**Tuning a two-helix minibinder against a fungal YDG domain-containing protein**

The target is a YDG domain-containing protein from Agaricales, an order of mushroom-forming fungi.

Target sequence: MTMEQMRKRFSQDTDLYNPRLMGSDPRFGDIPGVRVGATFETRADCAAKGIHKALVAGISGSATEGARSICVSSAYEDDKDEGDTITYTGTGGKRDSFSGDGPQVSDQTFEHRDNAALKRSCETGKPVRVVRGPNPQSKYASVSGYRYDGLYIVKKAYMSKGKRGLDVCRYELQRVPGQPAIPVKRGWDGA

Starting binder sequence: SLEEQKENLNDRMALFMAKTRREFREEMKKKGASPELKKEYIDQAKLALELYEELLKEIEEAN

In silico complex, binder last:
């Protein structure tokens, strides 16, 4: 199948299709029908279920209302995942802004819409859904695909220096108490 | 608005890819989950993400 064929099929299937016409509300908190610990094969599956609507971006939300979810993966070398606490790095400052691959080449700022959204979450205290993707460096990561690990609160948002000396947006997240335990890859030796 | 256009595209692409995956799962149920059918799904999923990237660029360039 060519890109031209895929574009035609996408247009035919979706130009008149709008199941969320005018009535789709943004959601903070758990998504009805998606349990903590639920797994998804792909980012598109996460988006279709509403658990993390961005197909690629790690932060999903709006600058005015805050982030509704984040995806924790190995995209940034400065992230720390300690399970109930996460040090999360914002987005931007990479040459390929779509994929986010490669080293940081410029400063991140809170002026970036997605970074502002997560900063806003710190200000409001509203919960942020956390989805964990694959990450060989984390014992809490999903082995393959994606796992919904519940609600976290953004406790701090600040500018910091990354490993390359450039500014990064940094966020300290704390898991809301009373949720099912996060699986640990204790028997895993691939990290 | 630019934000609304991006959100609309994201929602449409998510539903399209989820529908495509569901159709392949149904076909795998009927015919068995052959390596060829699994590869066809993976190739189409990658192509759909590439299309998403192209359409995002078009939206950004139009604004």
């Amino acid at each position: 199948m060519t890109m031209e064929q895929m574009r035609k099929r996408f247009s035919q299937d979706t130009d008149l299709y709008n199941p969320r016409l005018m009535g789709s509300d943004p959601r903070f908190g758990d998504i009805p029908g998606v349990r903590v610990g639920a797994t998804f094969e792909t980012r598109a599956d996460c988006a279709a279920k509403g658990i993390h609507k961005a197909l690629v971006a790690g932060i999903s939300g709006s600058a005015t209302e805050g982030a509704r979810s984040i995806c924790v993966s190995s995209a940034y070398e400065d992230d720390k995942d300690e399970g109930d606490t996460i040090t999360y790095t914002g987005t931007g400052g990479k040459r390929d802004s779509f994929s986010g691959d490669g080293p940081q080449v410029s400063d991140q700022t809170f002026e970036h819409r997605d970074n502002a959204a997560l900063k806003r979450s710190c200000e409001t205290g509203k919960p942020v859904r956390v989805v964990r993707g694959p990450n060989p460096q984390s014992k809490y990561a999903s082995v393959s695909g994606y796992r919904y690990d519940g609600l976290y609160i953004v406790k701090k948002a600040y500018m910091s220096k990354g490993k390359r000396g450039l500014d990064v947006c940094r966020y300290e997240l704390q898991r809301v108490p009373g949720q099912p335990a996060i699986p640990v890859k204790r028997g895993w030796d691939g990290a | 608005s630019l934000e609304e256009q991006k959100e609309n595209l994201n929602d449409r692409m998510a539903l399209f890819m989820a529908k495509t995956r569901r159709e392949f799962r149904e076909e795998m149920k009927k015919k068995g989950a052959s390596p060829e059918l699994k590869k066809e799904y993976i190739d189409q999923a990658k192509l759909a993400l590439e299309l998403y990237e192209e359409l995002l660029k078009e939206i950004e360039e139009a604004n």

All structures and outcomes here are computed, not measured: interfaces were generated by a model, and the effect of each mutation on binding was predicted by scoring them.

The first candidate carries Q44I, in the second of the binder's two helices. In the starting design, which is the first incumbent, Q44 lies against the target's M1 and M6. The binder with Q44I is predicted to underperform the incumbent. I44 keeps only a slight contact with the target's M6 and loses M1, while contacts made elsewhere by the binder's E3 and L56 also drop out. Isoleucine is greasy enough for two methionines, but it is shorter than glutamine and branched, and it probably reaches them less well. Q44 stays.

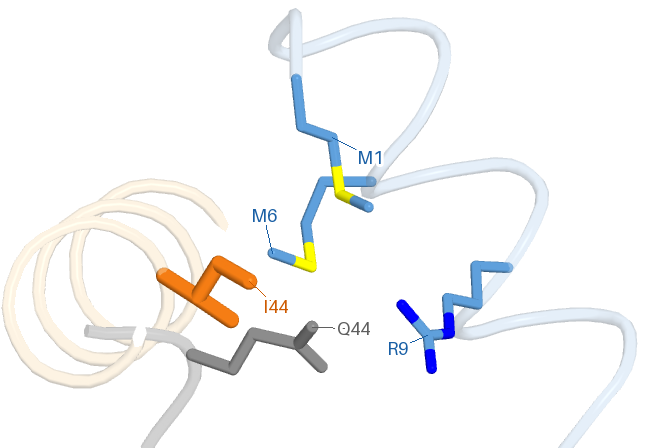
Close-up of Q44I with the target's M1, M6 and R9; the old side chain is gray, the new one orange and the target's residues blue. In every panel, a dashed line is a polar contact in that particular model; the description keeps to bonds found in a majority of the models.

The next candidate carries E54Q, further along the second helix. E54 rests on the target's M3 and forms a salt bridge with the target's R7. The effect of E54Q on binding, judged against the incumbent, is a predicted reduction. Q54 is left with only faint contact to M3 and R7. Glutamine is nearly the same size as glutamate but carries no charge, so the likely cost is the salt bridge. Some contacts of the neighboring Y52, E53 and L56 change as well, so the loss may not be purely local. E54 is retained.

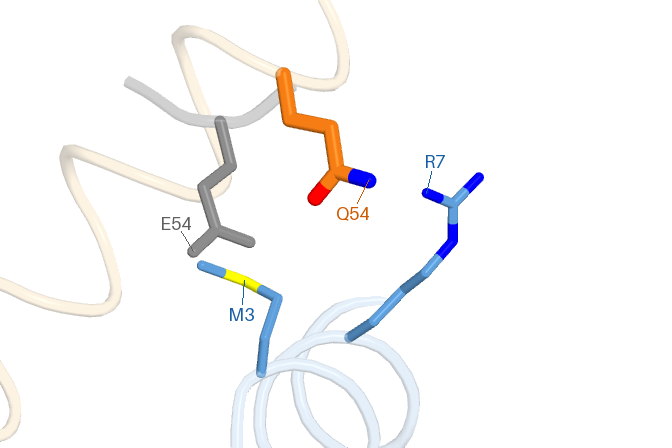
Close-up of E54Q with the target's M3 and R7.

Three mutations come together in the next candidate: R12P/M17V/A48Y. In the first helix, R12 packs on the target's F10 and T14, hydrogen-bonds to T14 and pairs with the negative charge of D15, while M17 packs on the target's A44. A48, in the second helix, makes only slight contact with the target's M6. With R12P/M17V/A48Y, the association of the binder with the target is predicted to deteriorate severely. The model no longer places the binder with confidence, so there are no new contacts to interpret. Proline is a plausible culprit, since it disrupts helices and also removes arginine's charge, but the three changes were made together and the blame cannot be assigned. None is kept.

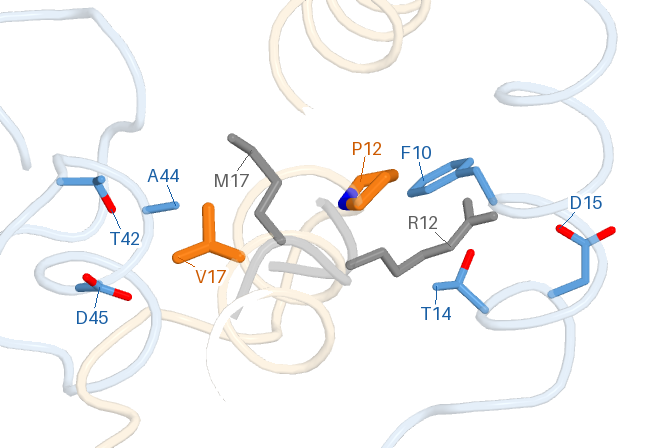
Close-up of R12P and M17V, laid onto the earlier design's pose, with the target's F10, T14, D15, T42, A44 and D45.

The next candidate returns to position 54 with E54P alone. The residue being replaced is the same glutamate that touches the target's M3 and pairs with R7. If E54P is made, the binder is predicted to bind the target far worse. Again no reliable placement emerges. Here the change stands alone, and the probable reason is that proline, whose backbone nitrogen has no hydrogen to donate, interrupts the second helix as well as removing the charge. The incumbent is still the starting design.

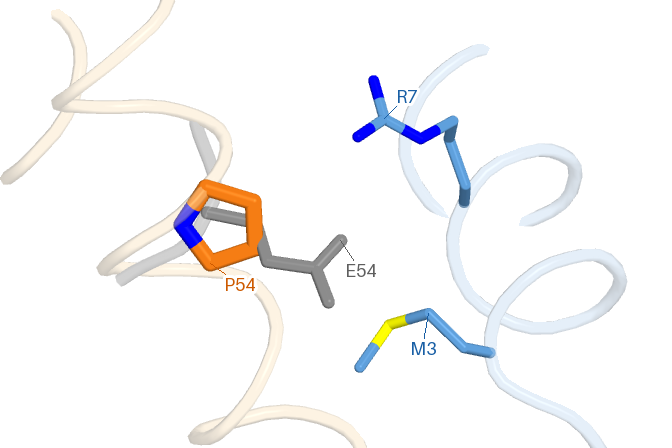
Close-up of E54P, laid onto the earlier design's pose, with the target's M3 and R7.

L49M alters a residue of the second helix that makes only light contact with the target's F98. Engineered into the incumbent, the L49M mutation is predicted to tighten binding to the target. M49 touches both V56 and F98 of the target, though still lightly, and the binder's E53 no longer sits close to the like charge of the target's D96. Methionine is longer and more flexible than leucine, which may help it follow this nonpolar surface. The contact changes are small, so the explanation is tentative. L49M is carried forward, and the design containing it becomes the incumbent.

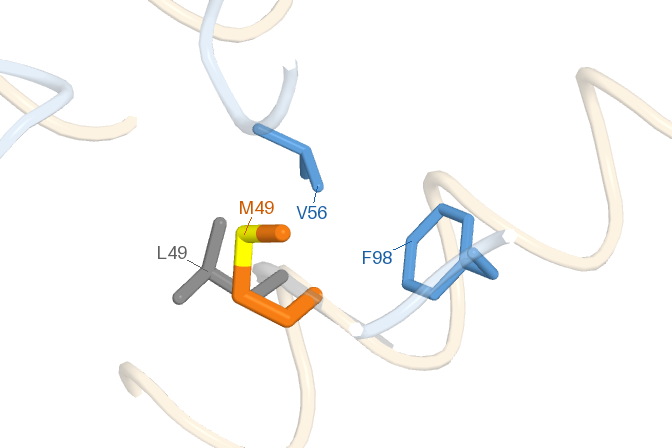
Close-up of L49M with the target's V56 and F98.

The next candidate carries R12I. In the new incumbent, R12 packs on the target's F10, T14 and Y17, hydrogen-bonds to T14 and pairs with D15. The binder with R12I is predicted to underperform the incumbent. I12 is far from idle: it packs on the target's F10, L16, Y17 and M22. What it cannot replace is arginine's hydrogen bonding and positive charge, and that is the likely reason for the loss, even though the binder's K19 now pairs with D15. Contacts from the binder's N8 and D11 to Y17 also vanish. R12 remains.

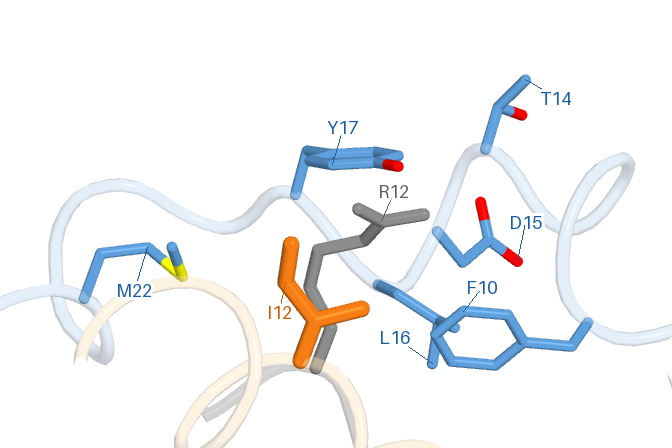
Close-up of R12I with the target's F10, T14, D15, L16, Y17 and M22.

M13F changes the neighboring residue in the first helix. M13 packs on two nonpolar target residues, F10 and L55. The effect of M13F on binding, judged against the incumbent, is predicted to be a large reduction. The model loses its confident placement of the binder, so no new contacts can be read. Phenylalanine is also nonpolar, so polarity is not the issue; its bulkier, more rigid ring may simply not fit where a flexible methionine does. M13 is kept.

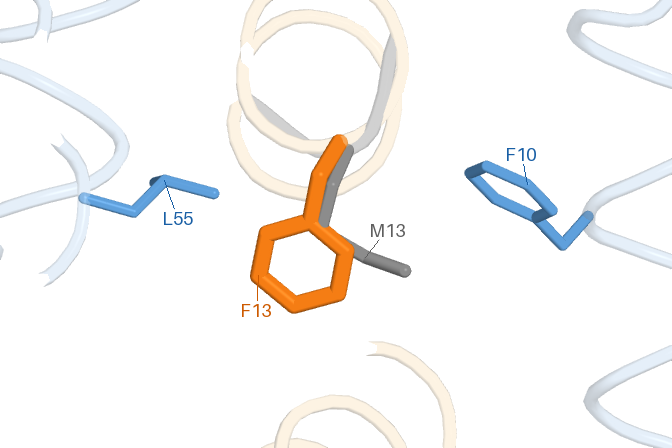
Close-up of M13F, laid onto the earlier design's pose, with the target's F10 and L55.

The next candidate carries M17K, again in the first helix, where M17 packs on the target's A44. With M17K, the association of this binder with the target is predicted to deteriorate badly. No dependable interface is modelled. The mutation puts a positive charge where a nonpolar side chain had met a small nonpolar residue, and the cost of burying that charge is a reasonable explanation. M17 stays in place.

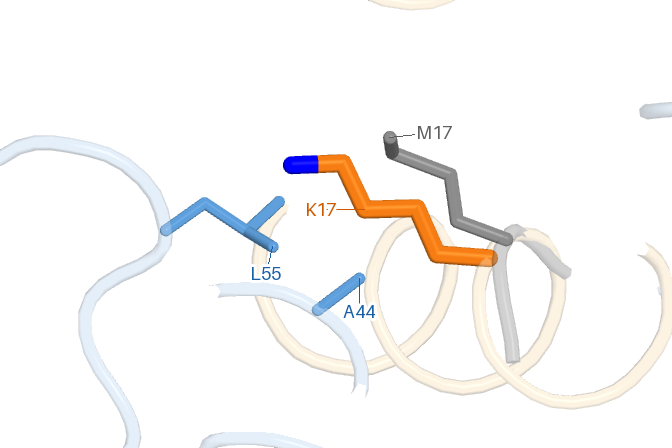
Close-up of M17K, laid onto the earlier design's pose, with the target's A44 and L55.

E54A tests position 54 once more, now in the presence of M49. In the model of this incumbent, E54 packs on the target's M3, but its salt bridge with R7 is not seen. If E54A is made, the binder is predicted to bind the target about equally well. The short A54 has no lasting contact with the target, and the binder's A48 loses its contact with M6. With the salt bridge already absent, there was probably little for alanine to give up. As there is no gain, E54 is kept.

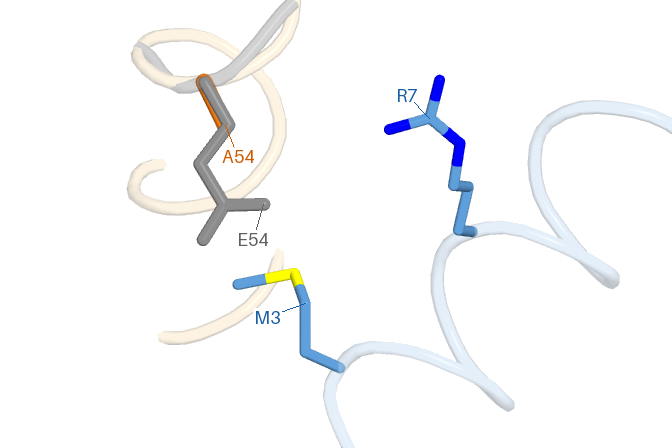
Close-up of E54A with the target's M3 and R7.

The next candidate combines A14D/R25Q/E54P. In the first helix, A14 packs on the target's L55 and R25 forms a salt bridge with the target's E41; in the second, E54 packs on M3. Engineered into the incumbent, A14D/R25Q/E54P is predicted to loosen binding to the target greatly. The binder again has no trustworthy placement. E54P had the same effect alone in the starting design, so it may be enough to explain the result. Whether the acid at 14 or the lost charge at 25 adds harm cannot be told. All three are dropped.

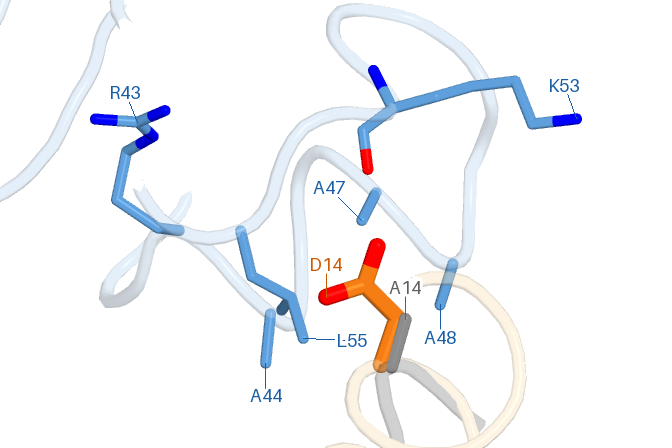
Close-up of A14D, laid onto the earlier design's pose, with the target's R43, A44, A47, A48, K53 and L55.

A18K/L47I/L56R also changes three residues. A18, in the first helix, lightly touches the target's A44, D45 and A48. In the second helix, L47 packs on the target's M1, T2, M3 and M6, and L56 packs on F98. The binder with A18K/L47I/L56R is predicted to underperform the incumbent by a wide margin, and its interface is not modelled with confidence. Two of the mutations bring positive charge to places with nonpolar neighbors, which may be the problem, but no single change can be held responsible. The incumbent is unchanged.

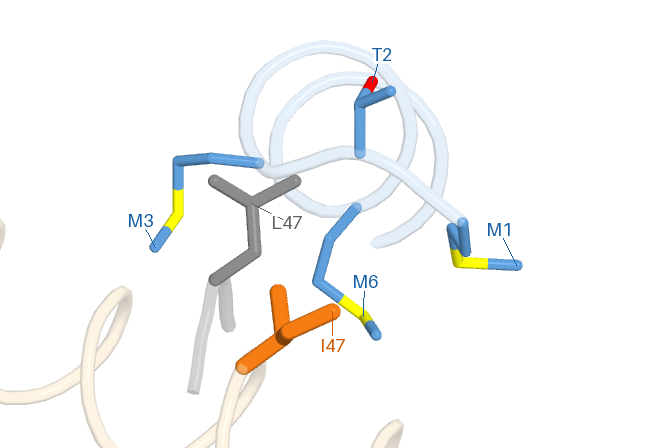
Close-up of L47I with the target's M1, T2, M3 and M6.

The next candidate carries F16L/R25M/E53V. F16, in the first helix, packs on the target's M6, R9, F10 and D13; R25 pairs with E41; and E53, in the second helix, packs on F98. The effect of F16L/R25M/E53V on binding, judged against the incumbent, is a predicted reduction. L16 loses M6 but keeps the other three contacts, M25 has no steady contact, and V53 still packs on F98. The lost salt bridge and the smaller side chain at 16 are both possible causes, and this candidate cannot separate them. None of the three is adopted.

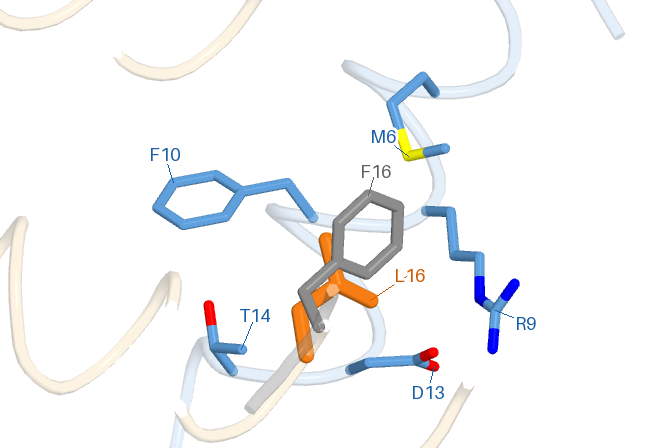
Close-up of F16L with the target's M6, R9, F10, D13 and T14.

F16M tests position 16 alone, against the same four target residues. With F16M, the association of this binder with the target is predicted to deteriorate. Yet M16 still packs on M6, R9, F10 and D13, and the binder's T20 gains a hydrogen bond to R9. The contacts therefore do not explain the loss. One possibility is that the flat aromatic ring suits this site in a way that a contact list does not capture. F16 is retained.

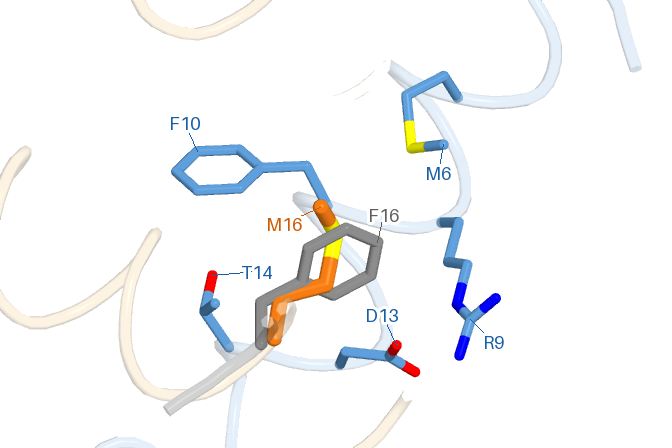
Close-up of F16M with the target's M6, R9, F10, D13 and T14.

The next candidate combines K30E/A48L/E54Q. K30, near the end of the first helix, has no steady contact with the target; A48 packs on the target's M6, and E54 on M3. If K30E/A48L/E54Q is made, the binder is predicted to bind the target better. E30 still makes no steady contact, L48 still packs on M6, and Q54 only grazes M3 and R7. Elsewhere, R12 gains a hydrogen bond to the backbone of F10, and L15 and F16 reach L16, while N8 and D11 lose contacts with Y17. Leucine offers M6 more nonpolar surface than alanine, a plausible benefit, but the gain belongs to the set. All three mutations join L49M in the new incumbent.

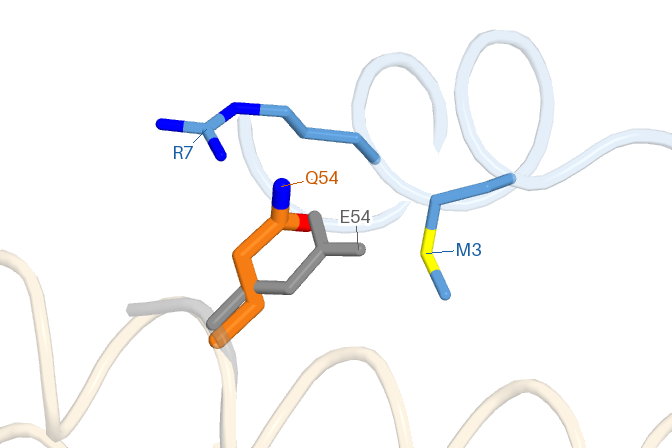
Close-up of E54Q with the target's M3 and R7.

A45G changes a residue of the second helix that has no steady contact with the target. Engineered into the incumbent, the A45G mutation is predicted to tighten binding to the target. G45 touches nothing on the target either. Instead, the binder's Y41 gains a hydrogen bond to the target's E41 and packs on it, while R21 and Q44 each lose a packing contact. Glycine usually makes a helix less stable, so the benefit is not an obvious one; perhaps the smaller residue lets the helix settle slightly differently. A45G is carried forward.

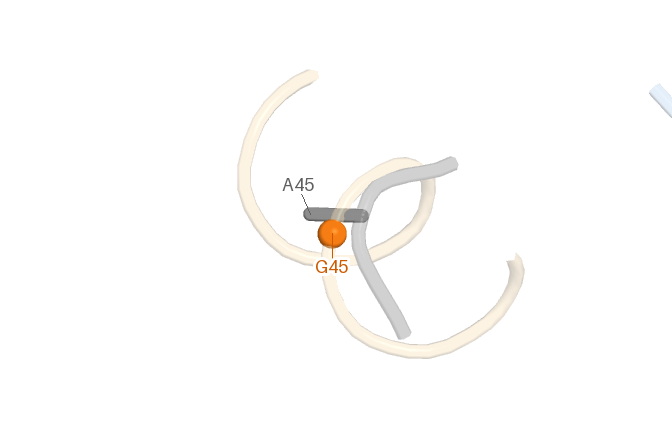
Close-up of A45G, where no target residue is close enough to be drawn.

The best design overall is therefore the starting binder with K30E/A45G/A48L/L49M/E54Q, predicted to bind far better than the original.

Final binder sequence: SLEEQKENLNDRMALFMAKTRREFREEMKEKGASPELKKEYIDQGKLLMELYEQLLKEIEEAN

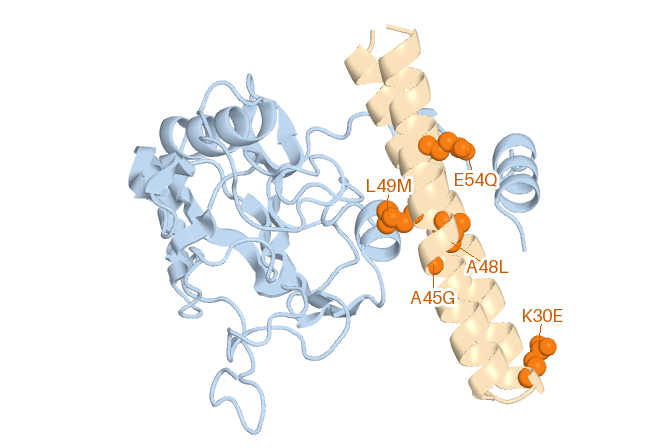
The whole final complex, with the target pale blue, the binder pale orange and the side chains that differ from the start shown as orange spheres.

The predictions favor a binder that offers this target a nonpolar core with charges placed around it. In the first helix, M13 and M17 meet the target's F10, L55 and A44, and both call for flexible, nonpolar side chains: phenylalanine at 13 and lysine at 17 were each strongly disfavored. Position 16 favors phenylalanine; methionine alone was worse, and leucine was worse in company. Position 12 favors arginine, which combines packing on F10 with hydrogen bonding.

In the second helix, L47, L48 and L51 cover the target's M3 and M6, while M49, Y52 and L56 face its F98. Nonpolar side chains suit these places, although only L49M was tested alone. Position 44 favors glutamine over isoleucine. Position 54 is more forgiving: glutamate, glutamine and alanine all proved workable in some setting, but proline did not, and it is best kept out of the middle of either helix.

Around this core, opposite charges should face each other: the binder's D11 with the target's K53, R21 and R25 with E41, and E3 and E58 with R113 and R7. These pairs appear in the final model, but none was tested by itself. The binder's E53 still lies near the like charge of D96, and a better residue there remains an open question.